# Sequence changes in a minibinder against a Janthinobacterium mobilization protein

Target, the mobilization protein of Janthinobacterium sp. ROICE36 (possibly a single domain of it): MIANIEKAQQRVKDLEEKLKLAKALKQKVEARAKAAESKQKRAADTRRKILVGAAILAKVERGEWPKDKMLEMMSQQLTRDDDRALFDLTPTDKPAS

Starting design, an 80-residue minibinder: MELTQDDVDDFVEAFDEAVEAADDDDDDDDDDDDWTDRIMQAAAAAFVRRRPGDDSEESERLARQLIAVFRAVYDFLRSQ

The site was largely helical, with a nonpolar surface (target I50, A54, L57, M74 and F87) bordered by charged residues (R42, R47, K49, R80 and D83). The binder engaged it mainly through helices 1 and 3, with a smaller contribution from helix 2. All structures and effects described here were computed, and none was measured in an assay. Each trial altered the best design available at that point, termed the parent.

## Trial 1: E2D and D23E

Versus the parent, the E2D/D23E variant was predicted to be the weaker binder. Both changes lay in loops and preserved the negative charge. Binder E2 had grazed target E61, whereas the shorter D2 held no stable contact, and position 23 remained at the fringe of target K39. The backbone hydrogen bond between binder L3 and target E61 disappeared, although binder M1 gained contacts. Neither change could be singled out as the cause.

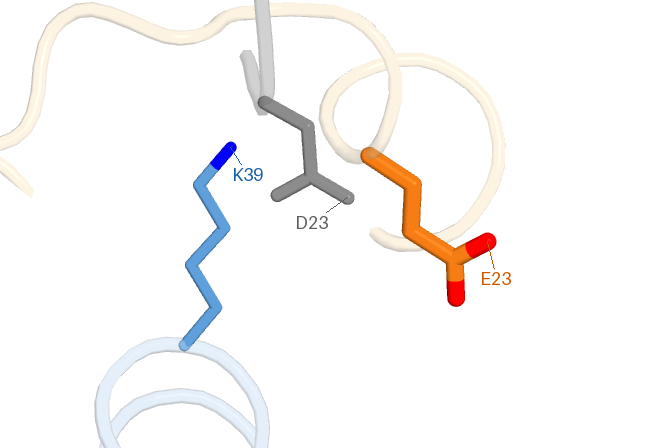
D23E near target K39, with the old side chain in gray, the new one in orange and target residues in blue. Dashes in these pictures mark polar contacts in a single prediction; only those that persist from model to model count as bonds in the text.

## Trial 2: D37M

The prediction was that D37M weakened binding. Neither aspartate nor methionine at this helix 2 position kept a contact with the target, so the interface offered no explanation.

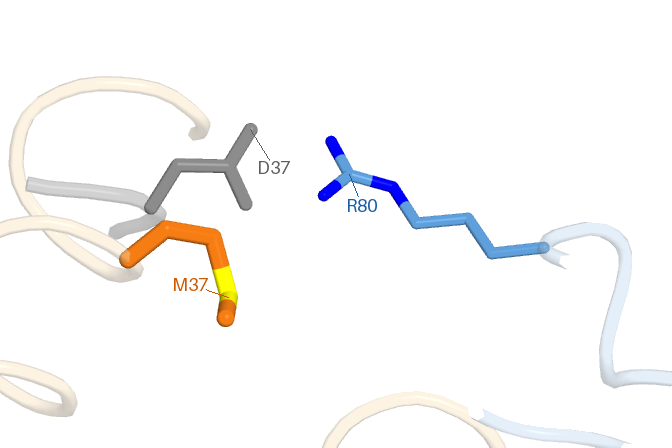
D37M, shown with target R80.

## Trial 3: A68R and A72Y

Following A68R and A72Y, predicted binding was greatly reduced. In helix 3 of the parent, A68 lay against target L78, D83 and F87, and A72 against target M74 and Q77. The variant could not be placed reliably on the target. Alanine lets a helix approach its partner closely, and one or both larger side chains probably prevented that approach.

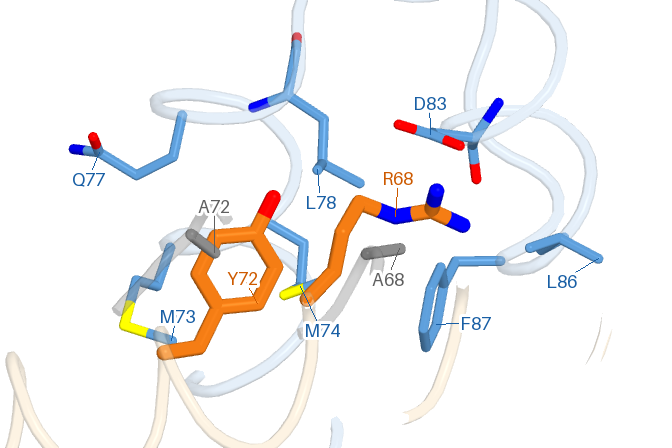
A68R and A72Y laid onto the parent's pose, with target M73, M74, Q77, L78, D83, L86 and F87.

## Trial 4: Q65L

Versus the parent, the Q65L variant was predicted to be the stronger binder. Q65, in helix 3, had only skimmed target L57, L86 and F87. Leucine packed against L57 and F87, while binder A68 gave up its own contact with F87. A nonpolar side chain presumably suited this hydrophobic patch better than an amide, which is costly to bury without a hydrogen-bonding partner. Q65L was carried forward.

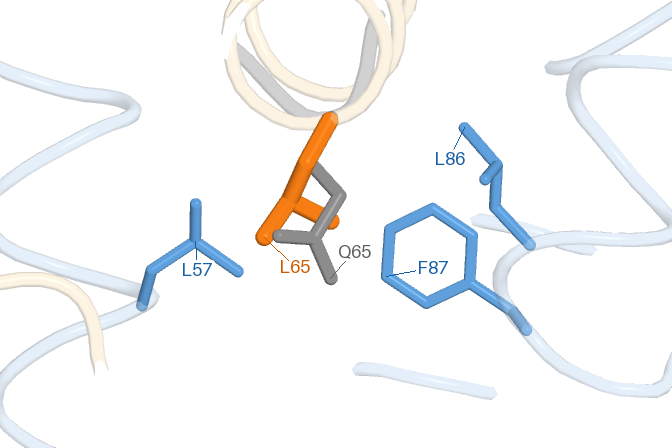
Q65L beside target L57, L86 and F87.

## Trial 5: V8T

V8T was expected to weaken binding substantially. V8, in helix 1, had rested on target A54, whereas threonine made only glancing contact with A54 and L57. Farther along the helix, F11 lost target I50 and V12 lost target R47. Because valine and threonine are similar in size, the likely cause was the introduction of a hydroxyl group at a nonpolar contact.

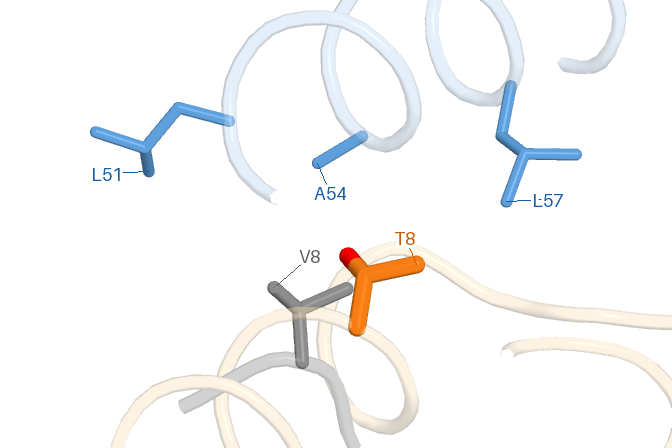
V8T with target L51, A54 and L57.

## Trial 6: M1F and M40L

Following M1F and M40L, modelled binding was reduced. At the binder's N-terminus, phenylalanine replaced marginal contacts with packing on target L57, V60, M70 and F87. In helix 2, M40 had packed against target I50, but leucine scarcely reached T46 and I50. Losing the reach of methionine may have outweighed the new aromatic contacts, although the changes were not tested separately.

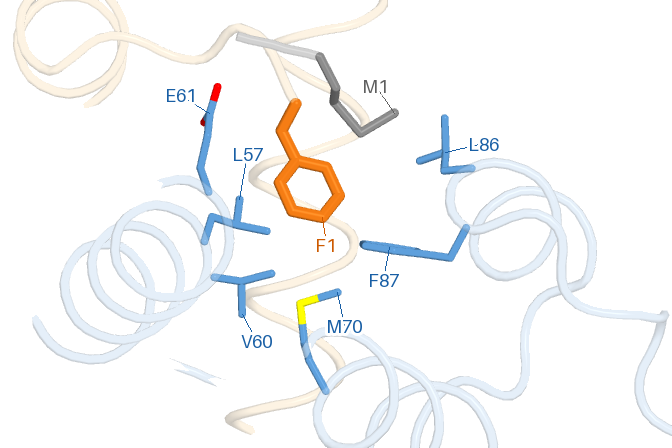
M1F with target L57, V60, E61, M70, L86 and F87.

## Trial 7: D31G

Versus the parent, the D31G variant was predicted to be about as good a binder. This loop position had no lasting target contact with either residue. Binder D29 gained a salt bridge to target R42, and binder L3 lost its backbone hydrogen bond to target E61. The parent was retained.

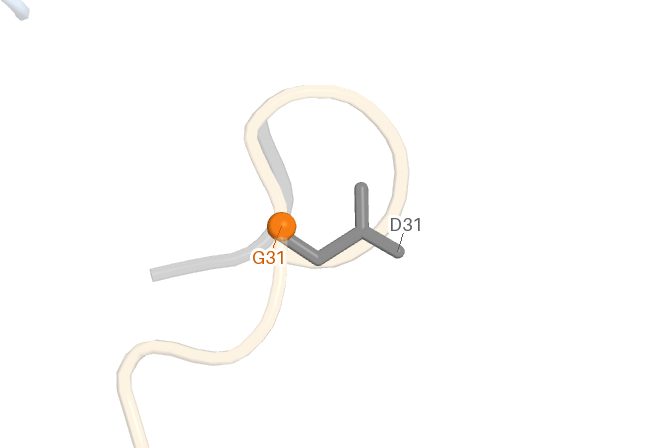
D31G, with no target residue near enough to be drawn.

## Trial 8: F15L and L77H

The prediction was that F15L with L77H weakened binding. F15, in helix 1, had spanned target A43, T46, R47 and I50, and leucine kept only T46 and R47. In helix 3, histidine lay against target K49 as L77 had done. The diminished coverage at position 15 was a plausible cause, but an effect of the histidine could not be excluded.

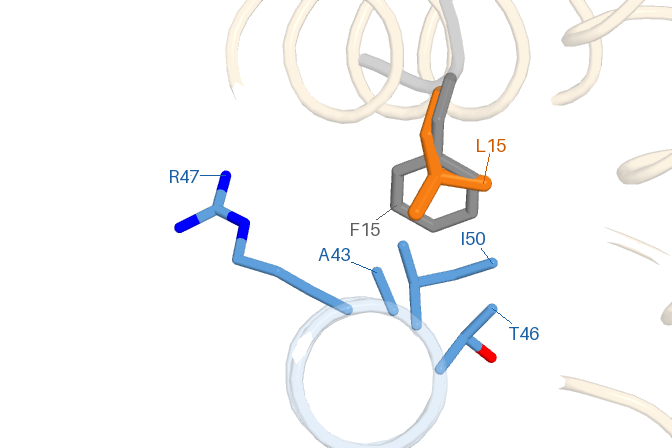
F15L facing target A43, T46, R47 and I50.

## Trial 9: R71L

Following R71L, computed binding was reduced. R71, in helix 3, had formed a salt bridge with target D83 and lain against target R80 despite their like charges. Leucine lost both interactions and merely brushed target K49. The salt bridge and packing apparently mattered more than any relief from repulsion.

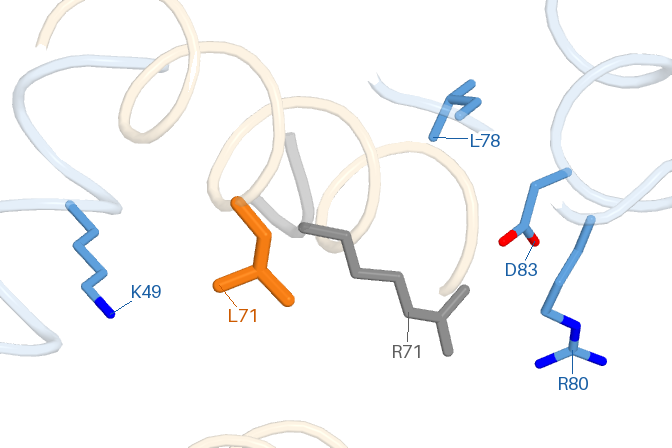
R71L with target K49, L78, R80 and D83.

## Trial 10: L65F and F76D

Versus the parent, the L65F/F76D variant was predicted to be a far weaker binder. In helix 3, L65 had fitted against target L57 and F87, while F76 contacted target M73 and made a backbone hydrogen bond to Q77. No dependable model of the new complex emerged. Crowding by the ring at position 65, a charge beside target M73, or both could have been responsible.

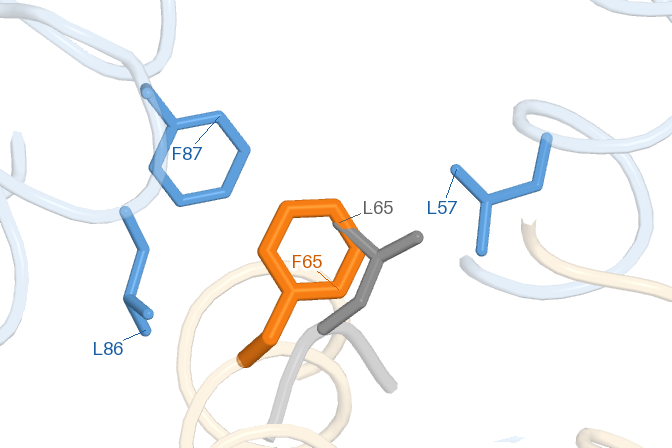
L65F with target L57, L86 and F87.

## Trial 11: D26T and L77N

D26T with L77N was expected to leave binding essentially unchanged. Loop residue D26 had only a tenuous contact with target K39, which threonine did not maintain. N77 still lay against target K49, and binder A72 gained a contact with target L78. Position 77 therefore seemed not to require a hydrophobic side chain. Neither change was kept.

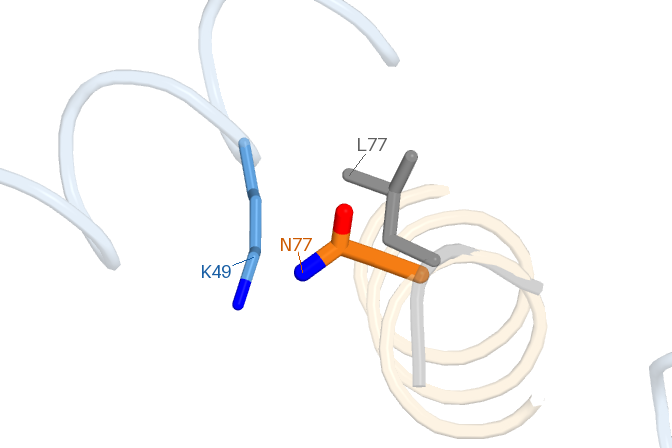
L77N beside target K49.

## Trial 12: F15W and L65F

Following F15W and L65F, predicted binding was sharply reduced. Both changes enlarged residues that were already packed, F15 against target A43, T46, R47 and I50, and L65 against target L57 and F87. The variant's position on the target was uncertain, consistent with overfilling of one or both sites. L65F was shared with trial 10, which made it suspect without isolating its effect.

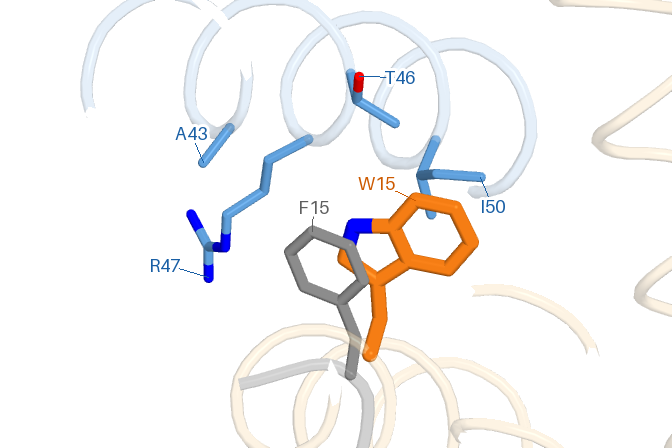
F15W with target A43, T46, R47 and I50.

## Trial 13: L3R

Versus the parent, the L3R variant was predicted to bind much more weakly. L3, in the N-terminal loop, had packed against target L57 and made a backbone hydrogen bond to E61. Arginine found no stable partner, and binder L65 also lost its contact with L57. This suggested that L3 completed a hydrophobic cluster around L57 that a charged side chain could not sustain.

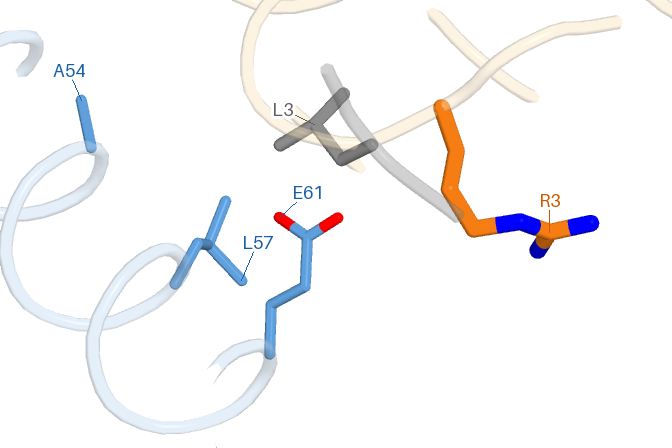
L3R with target A54, L57 and E61.

## Trial 14: D31G and Y74R

The prediction was that D31G with Y74R strengthened binding. G31 remained out of steady contact, and R74, in helix 3, lay against target K49 as tyrosine had. Since D31G alone had been about neutral in the same parent, the gain probably came from Y74R, alone or in concert with the glycine.

The contacts did not clearly explain the gain. Binder V19 and A22 acquired backbone hydrogen bonds to target K39, but these had also appeared in several variants that fared worse. Both changes were carried forward alongside Q65L.

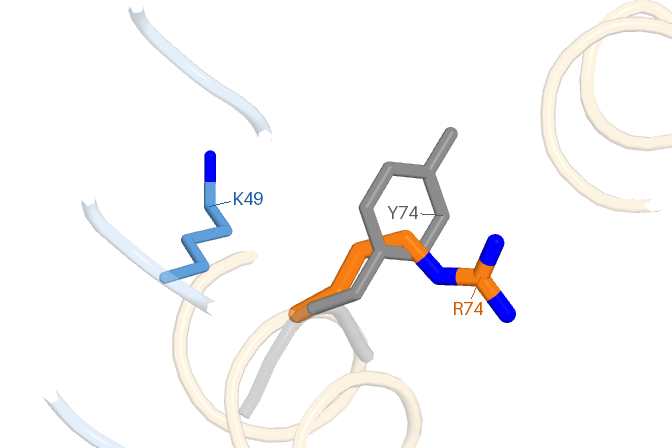
Y74R beside target K49.

## Trial 15: E2G

Following E2G, modelled binding was practically unaltered. Glycine, like glutamate, made only marginal contact with target E61, suggesting that this loop side chain contributed little. The change was not adopted.

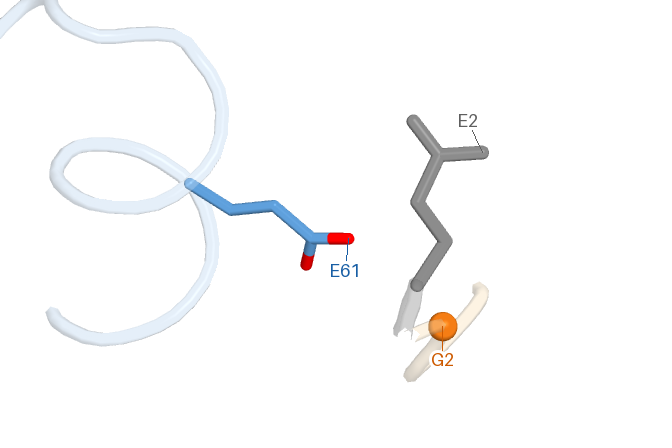
E2G near target E61.

## Trial 16: L66N and F76R

Versus the parent, the L66N/F76R variant was predicted to be much the weaker binder. In helix 3, L66 had covered target A54, and F76 had lain against target M73 and Q77. The variant had no reliable bound arrangement. Replacing these hydrophobic residues with a polar and a charged one probably removed needed packing, though their separate effects were unresolved.

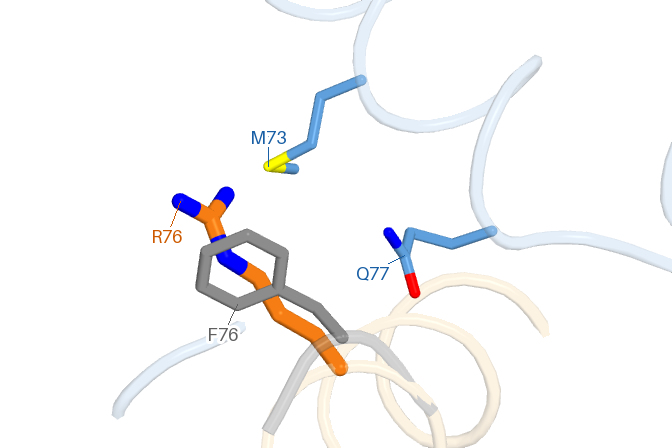
F76R with target M73 and Q77.

## Trial 17: L66R

L66R was expected to weaken binding severely. Arginine lost the contact with target A54 and formed no stable replacement, and the adjacent binder L65 came away from target L57. The methyl group of A54 offers nothing to offset a buried charge, so position 66 appeared to need a nonpolar residue, a reading also consistent with trial 16.

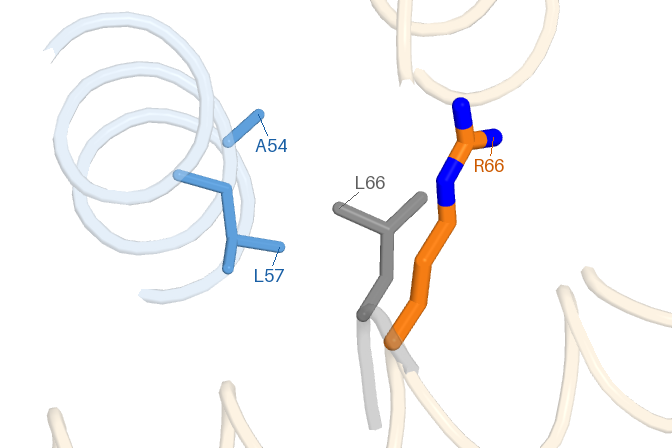
L66R with target A54 and L57.

## Trial 18: A22V and R74W

Following A22V and R74W, computed binding was greatly reduced. Loop residue 22 kept its backbone hydrogen bond to target K39, and W74 still lay against target K49, while binder F76 lost its contact with target M73. These modest differences did not account for so large an effect. A preference for a flexible, polar side chain over an aromatic one at position 74 would fit this trial and trial 14, but A22V may also have contributed.

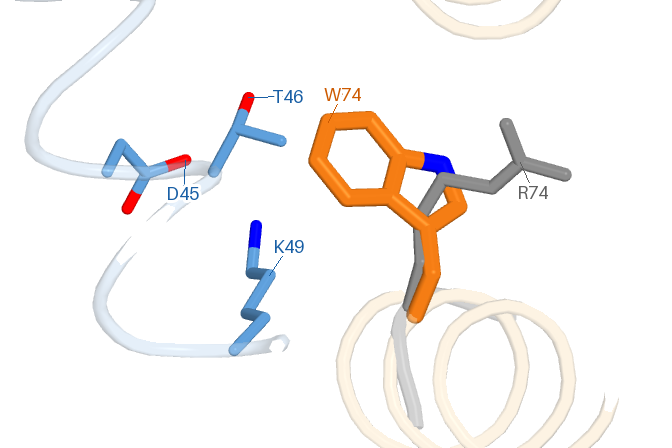
R74W with target D45, T46 and K49.

## Final design: D31G, Q65L and Y74R

The best design was the variant from trial 14. Its interface was modelled with confidence, and its predicted binding was far better than that of the starting design.

Final sequence: MELTQDDVDDFVEAFDEAVEAADDDDDDDDGDDDWTDRIMQAAAAAFVRRRPGDDSEESERLARLLIAVFRAVRDFLRSQ

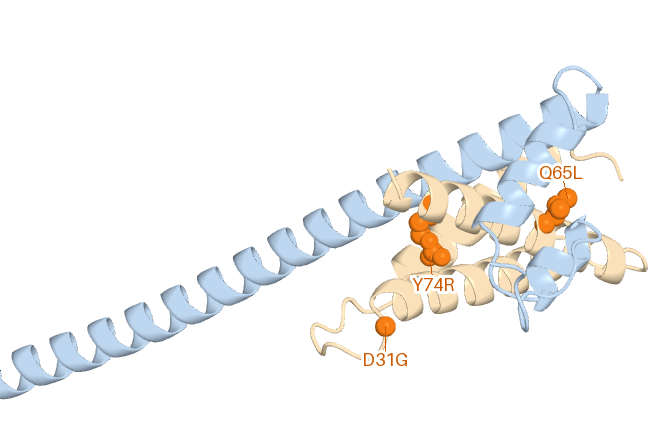
The final complex, with the target in pale blue, the binder in pale orange and the side chains that differ from the start as orange spheres.

## What the predictions favored

The predictions chiefly favored aliphatic side chains over target A54, L57 and F87, supplied by binder L3, V8, L65 and L66. At each of these positions, a single change showed the nonpolar residue outperforming a polar or charged one. Paired changes gave less direct support for phenylalanine at binder positions 15 and 76, methionine at 40 and alanine at 68 and 72. Binder F11, V12, V19, W35, V69, F70 and V73 also packed at the interface, and D16 formed a salt bridge with target R47, but none was varied.

Beside this nonpolar core, the predictions favored arginine at binder position 71, where it paired with target D83, and probably at 74, for reasons that remained unclear. Peripheral positions 2, 26, 31 and 77 tolerated certain changes, although D37M showed that a residue without steady target contacts could still matter.

The changes to avoid, as modelled, were polar or charged groups in the hydrophobic contacts, removal of the salt bridge to target D83 and, on the evidence of paired changes only, added bulk at binder positions 15, 65, 68 and 72.